# Mutations in a minibinder against an HTH hxlR-type domain-containing protein

The target was an HTH hxlR-type domain-containing protein from Bacillota.

Target sequence: MAESNKKTFYCNVELSLDIIGGKWKPLIIHHIGGAGVIRYGQLKRKIPNINERVLSRQLRELEEANLIQRKIYDEVPPRVEYSLIGMGKTLVPILNELGSWGAEYNQTYQHGEVDFENEYTE

Starting binder sequence: QSILDDMAYVLRQLQKLQRYLEKYKDYIDTFSPEERRAYDDAKDAADNYKIIYLILEEELEEEEAQ

Computed backbone of the complex, before any changes:
């Protein structure tokens, strides 16, 4: 019987990064979580530096990981919406803590500037 | 076939919207509120057609990989 070859991870942080790692997935989850339900165009504007094909792939992978759901409303013109589901919702407080760490780091080392107009922080 | 037909339809709608948006992008500051709303609605529609096209493209690739 041919079984899929599951990856082996050597710590849970590595496992987590395999699921939600990279520059884009945490940002996507953060903005979907902040909006509750967000239309594709609104999400794209929250992450202005992402290429649309990359965004589409990231969204598909998050959907396949059971972290977000996509709803396509059969109307003309169509409407495409995203929201967090299941364990995707549990990532919100985790990402907020990551943001808090980033803010403290930036206060210490002046790494960059944050434009809060695109942010749903608490 | 069905995916390809859907992709062709979506692409036609997207291209019509993109031509309209490109034609008027430099005139937005002169728009009435009603004209600006029509432009913004077209922009939202184009965004939705773009993602649907990409979704269909990915589905086609998955079928061909089977």
């Amino acid at each position: 019987m041919a079984e899929s070859n599951k990856k082996t991870f050597y710590c849970n942080v590595e496992l987590s990064l395999d699921i939600i790692g990279g520059k884009w997935k945490p940002l996507i989850i953060h903005h979907i979580g902040g909006a509750g339900v967000i239309r594709y165009g609104q999400l794209k504007r929250k992450i202005p530096n992402i290429n649309e094909r990359v965004l589409s792939r990231q969204l598909r992978e998050l959907e396949e990981a059971n972290l977000i759901q996509r709803k396509i409303y059969d109307e003309v013109p169509p409407r495409v919406e995203y929201s967090l589901i299941g364990m995707g919702k549990t990532l919100v407080p985790i990402l907020n803590e990551l943001g808090s760490w980033g803010a403290e780091y930036n206060q210490t080392y002046q790494h960059g500037e944050v434009d809060f107009e695109n942010e749903y922080t608490e | 076939q069905s995916i390809l037909d859907d992709m062709a339809y979506v692409l036609r709608q997207l291209q019509k919207l993109q031509r309209y948006l490109e034609k008027y992008k430099d005139y937005i500051d002169t728009f009435s509120p009603e004209e600006r709303r029509a432009y913004d609605d077209a922009k939202d529609a184009a965004d939705n057609y773009k993602i649907i096209y990409l979704i269909l493209e990915e589905e086609l690739e998955e079928e061909e990989a089977q």

All structures and binding effects described here were computed, and none should be taken as an experimental result.

## Binder helix 2 and its partners in the target's helices and loops

Round 1 introduced K43→R in helix 2 of the binder, where the lysine had no stable contact with the target. Set against the starting design, the variant was predicted to be superior and became the baseline. The arginine lay near target R45, a like charge, so its contacts did not explain the gain.

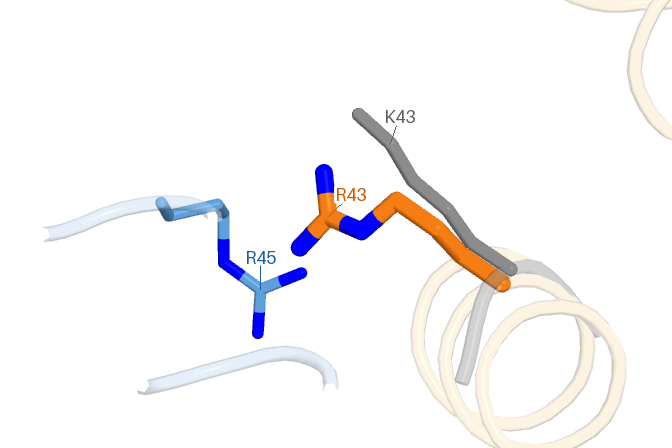
Binder K43→R beside target R45, with the old side chain in gray, the new one in orange and target residues in blue. Only one of the repeated predictions is pictured each time, with dashes for its possible hydrogen bonds; some don't hold up in repeat predictions, and the text doesn't count them.

Round 2 tested Y49→V, replacing a tyrosine that rested against target loop residues P77 and P78. Predicted binding weakened sharply. The valine reached only P78, and new contacts from binder Q18 and K50 to target E52 did not compensate. Aromatic rings stack well on proline, and a short, branched side chain probably covered too little of this loop.

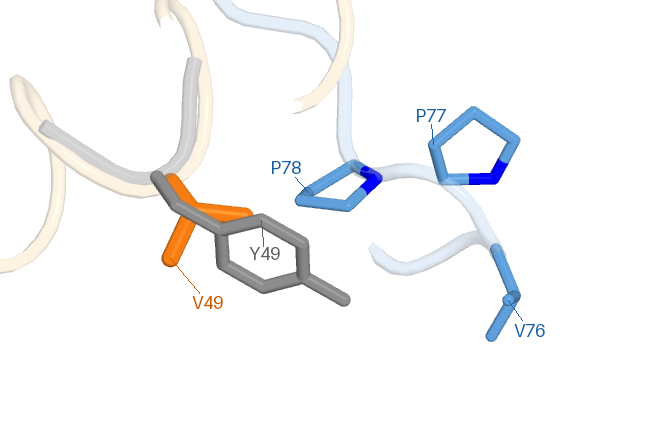
Binder Y49→V with target V76, P77 and P78.

In round 3, L54→Y altered a leucine lying against E52, R53 and S56 of a target helix. With the tyrosine in place, the target was predicted to be engaged less well than by the baseline. The ring touched the same residues, while binder K50 now sat near the like charge of target K44 and binder E58 leaned on target R60. The bulkier side chain may have unsettled the local fit.

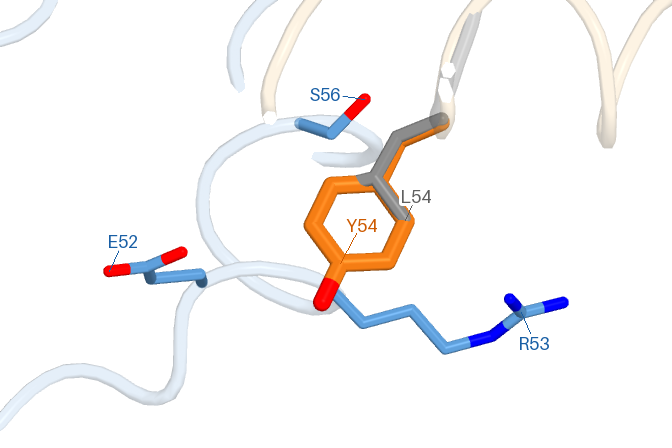
Binder L54→Y with target E52, R53 and S56.

Round 4 made N48→D. The asparagine had hydrogen-bonded to the backbone of target P78 and V80 and nestled against these residues and R79. For this binder, the mutation helped predicted binding, and it was carried forward. The aspartate kept the packing and the V80 hydrogen bond, lost the bond to P78 and formed a salt bridge with target R39, which binder D44 now also pressed against. Adding negative charge beside an arginine, with little change in shape, was the likely benefit.

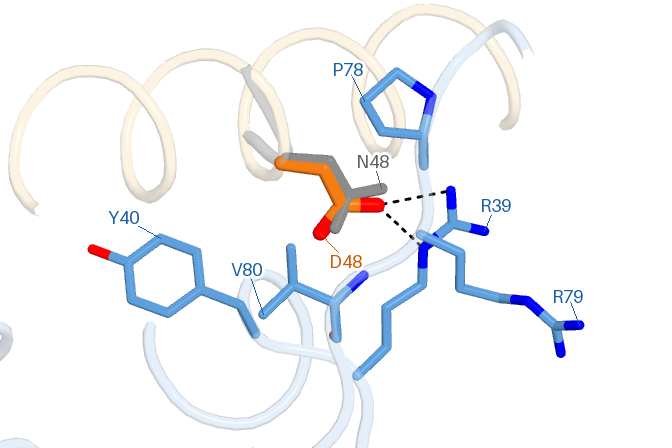
Binder N48→D with target R39, Y40, P78, R79 and V80.

## The central patch and its charged flanks

Round 5 combined K50→M, I51→S and E58→M. Binder K50 had formed a salt bridge with target E52, and I51 had sat against target Y40, S56 and V80. Binder E58 had a hydrogen bond to target S56 and a salt bridge to R60. With all three installed, the design was computed to be a roughly equivalent binder and was not adopted. M50 only grazed E52, S51 retained Y40 alone, and M58 lay along S56, R57 and R60. The new methionine packing may have offset the losses, or the lost contacts may have contributed little.

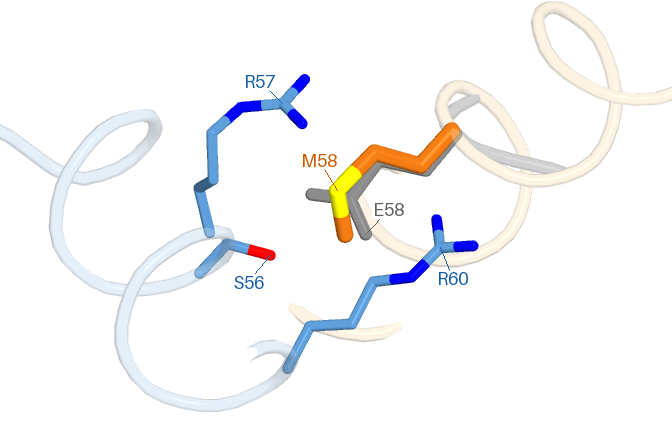
Binder E58→M with target S56, R57 and R60.

Round 6 brought together R43→Q, I55→V and E57→K. These binder residues had, respectively, leaned on target R45, touched R70 and paired with R53. The variant was expected to bind much less tightly than the baseline. Q43 and K57 had no lasting contacts, V55 scarcely reached R70, and binder L54 lost touch with target E52 and R53. Reversing a charge opposite an arginine was a plausible cause, although the three effects could not be separated.

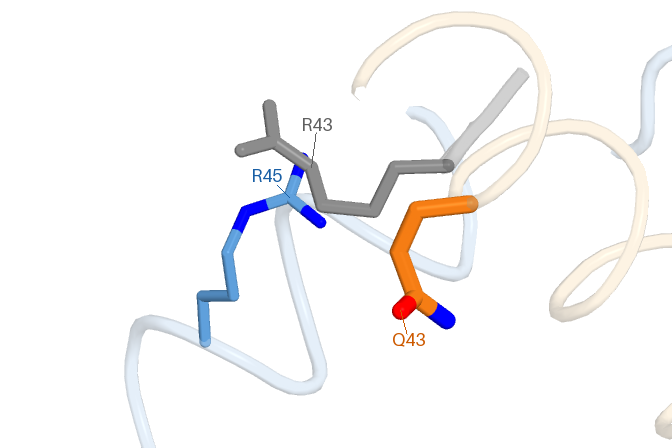
Binder R43→Q with target R45.

Round 7 tested D48→L, I51→A and I55→E. Binder D48 had linked target R39 to the P78–V80 stretch, I51 had contacted Y40, S56 and V80, and I55 had met R70. Compared with the baseline, the variant's predicted binding was far inferior. No reliable bound arrangement emerged, so new contacts could not be assigned. Leucine can form neither the salt bridge nor the hydrogen bond of D48, and losing these along with both isoleucines may have left too little to seat the helix.

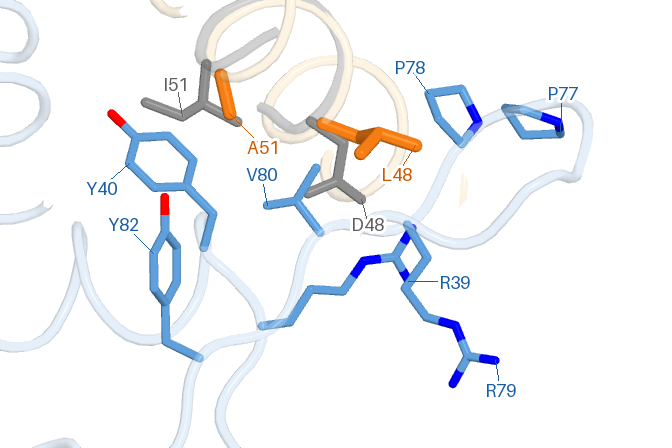
Binder D48→L and I51→A, overlaid on the earlier design's pose, with target R39, Y40, P77, P78, R79, V80 and Y82.

In round 8, E62→Y replaced a glutamate near the end of helix 2 that formed a salt bridge with target R60. Modelled binding held steady, and the baseline was retained. The tyrosine found no consistent partner, suggesting that this peripheral ion pair added little.

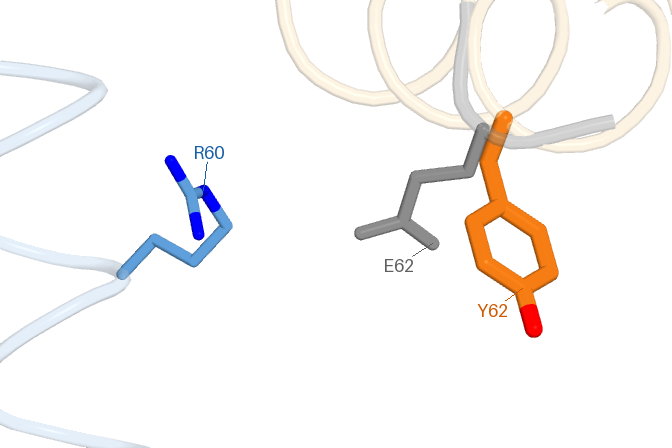
Binder E62→Y with target R60.

Round 9 combined R43→M, K50→E and E58→R at binder positions that had contacted target R45, E52, and S56 with R60, respectively. With these in place, the target was predicted to be engaged about as well as by the baseline, which stayed unchanged. M43 merely brushed R45, and R58 lay against the like-charged R60. E50 sat beside the acidic E52 but gained a hydrogen bond to target Y40 and a salt bridge to K44, while binder D47 was no longer close to E52. Gains and penalties may have cancelled, with position 50 able to find a partner for either charge.

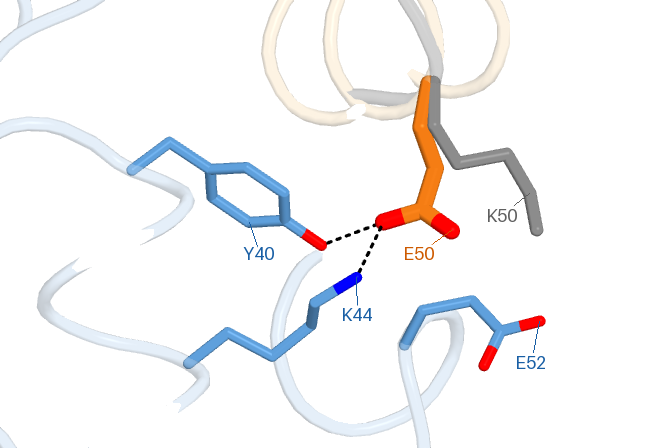
Binder K50→E with target Y40, K44 and E52.

## Helix 1 and the target-facing side of helix 2

Round 10 introduced V10→N in helix 1, with Y53→F and E62→D in helix 2. Of the original residues, only E62 had a persistent contact, its salt bridge to target R60. Together, the mutations helped predicted binding, and all three entered the baseline. D62 preserved the bridge, while N10 and F53 made no regular contact with the target. The contacts did not account for the improvement, and no single mutation could be credited.

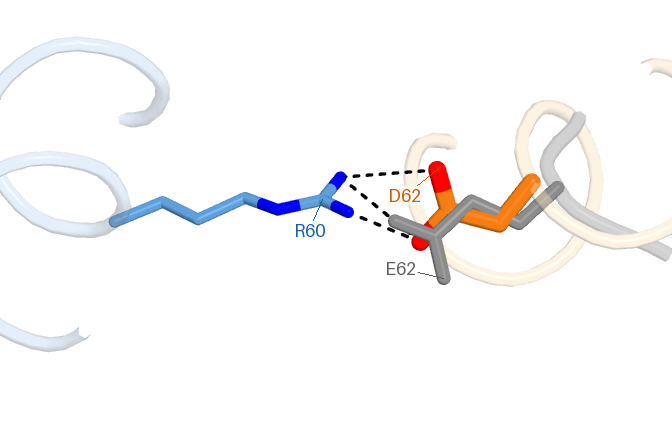
Binder E62→D with target R60.

Round 11 tested E58→M alone, removing a hydrogen bond to target S56. The resulting design was predicted to be an equivalent binder and was not kept. The methionine again stretched along target S56, R57 and R60, so packing apparently served as well as the polar contact.

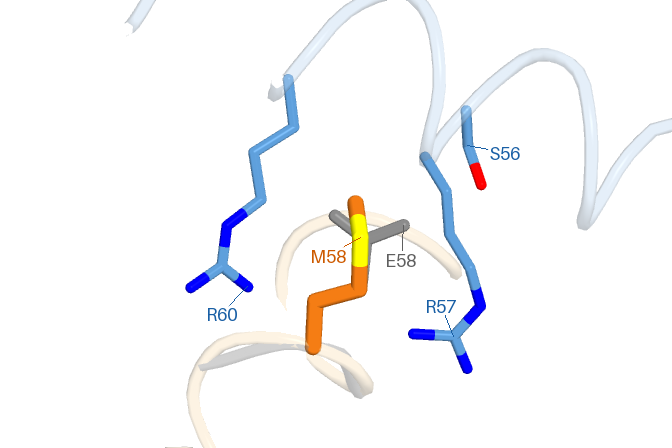
Binder E58→M with target S56, R57 and R60.

Round 12 made K50→R, I51→K and I52→M. Binder K50 had paired with target E52, I51 had lain against Y40, S56 and V80, and I52 against P78 and V80. This variant was expected to bind far less tightly than the baseline. Its placement on the target was too uncertain to define contacts. Forcing a long, charged lysine into the largely nonpolar site at position 51 may have been costly, but that mutation was not isolated.

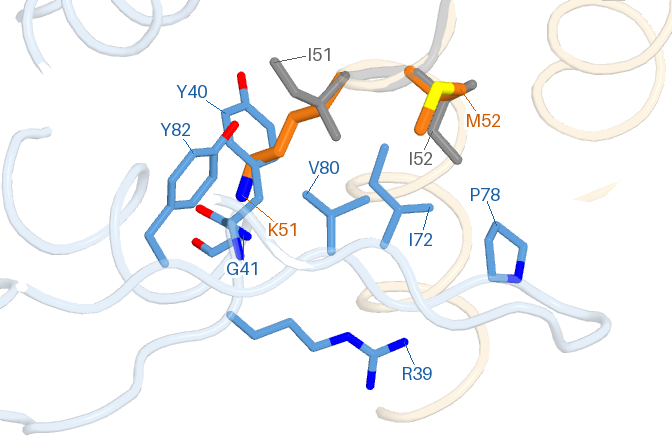
Binder I51→K and I52→M, overlaid on the earlier design's pose, with target R39, Y40, G41, I72, P78, V80 and Y82.

In round 13, Y9→F changed a helix 1 tyrosine that only skimmed target V76. Set against the baseline, the variant was indistinguishable in predicted binding and was not carried forward. The phenylalanine had no stable contact, consistent with a marginal role for this position.

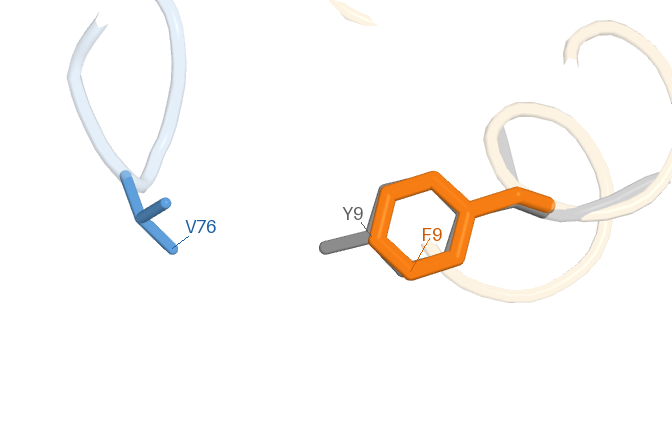
Binder Y9→F with target V76.

Round 14 combined Y49→F, L54→I and E61→L. Binder Y49 had covered target P77 and P78, L54 had touched E52, R53 and S56, and E61 had formed a salt bridge with R57. Computed binding weakened. F49 still met both prolines, but I54 retained only R53 and L61 lost the target, although binder K50 lay closer against E52. Reduced packing at position 54 and the missing bridge were both possible causes.

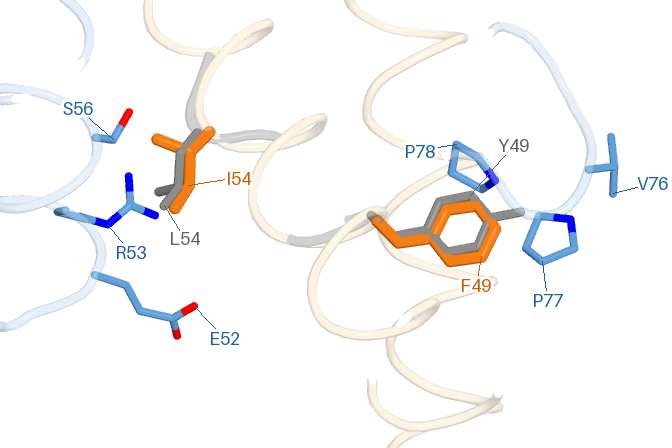
Binder L54→I and Y49→F with target E52, R53, S56, V76, P77 and P78.

Round 15 tested Y49→F, I51→V and E57→G, at binder positions that had contacted the target's proline pair, its Y40/S56/V80 patch and R53, respectively. With these in place, the target was predicted to be engaged far worse than by the baseline. The complex could not be modelled with confidence. Glycine cannot pair with R53 and tends to destabilize helices, which may have compounded the smaller changes at positions 49 and 51.

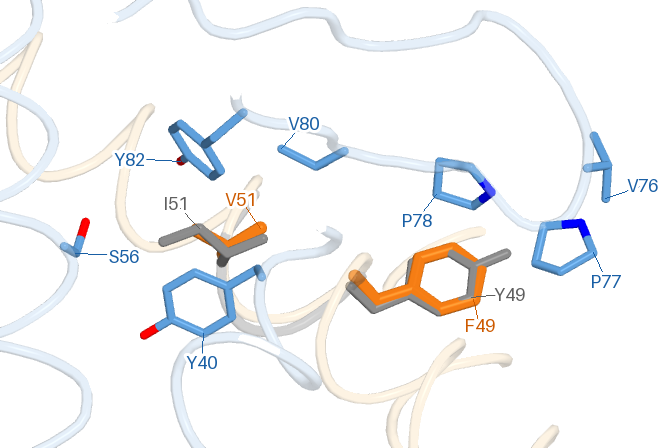
Binder I51→V and Y49→F with target Y40, S56, V76, P77, P78, V80 and Y82.

Round 16 made K50→M alone, removing the salt bridge to target E52. For this binder, the mutation was neutral in predicted binding, and the baseline stood. The methionine rested against E52, and binder E58 gained contact with target R57. The charge at position 50 therefore appeared dispensable.

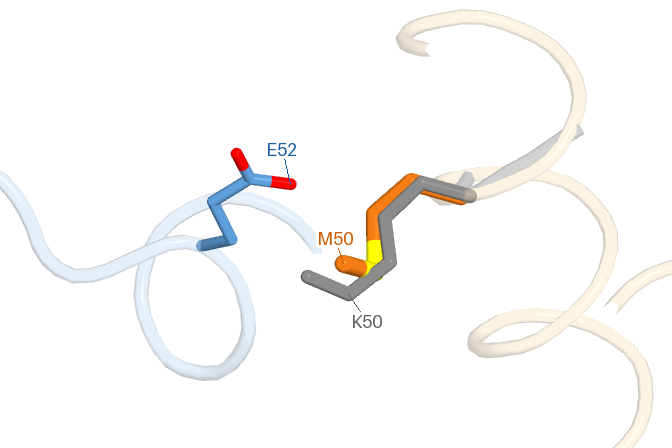
Binder K50→M with target E52.

## The interface as a whole

The best design came from round 10 and carried V10→N, K43→R, N48→D, Y53→F and E62→D. It had a confidently modelled interface and far better predicted binding than the starting design.

Final binder sequence: QSILDDMAYNLRQLQKLQRYLEKYKDYIDTFSPEERRAYDDARDAADDYKIIFLILEEELEDEEAQ

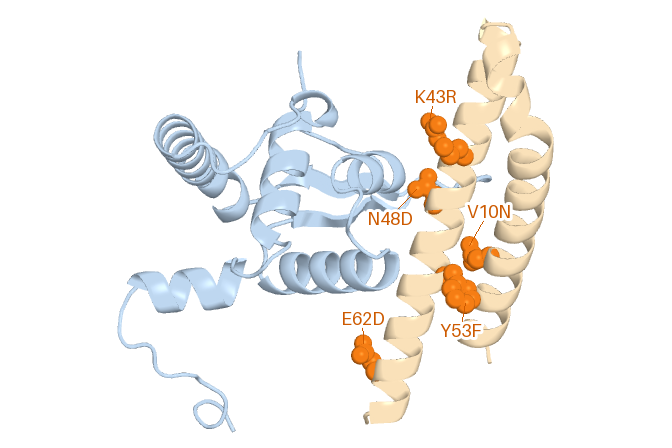
The final complex, with the target in pale blue, the binder in pale orange and side chains that differ from the start as orange spheres.

The predictions favored a helix that met this arginine-rich surface with acidic residues around a nonpolar center. Single mutations supported aspartate at binder position 48, for target R39 and the V80 backbone, and tyrosine over valine at 49, for P77 and P78. They also favored leucine over tyrosine at 54 and, for unclear reasons, arginine over lysine at 43. Binder D44 and D47, never varied, supplied salt bridges to target R39, K44 and R45.

Evidence for binder I51, I52, I55 and E57 came only from combined mutations. It favored keeping nonpolar packing against target Y40, P78, V80 and R70, and an acid opposite R53, although serine at 51 was tolerated in one combination. Binder positions 9, 50, 58 and 62 were permissive. The predictions argued against shrinking the ring at 49, reshaping L54, removing the acid at 57 or altering several central side chains at once.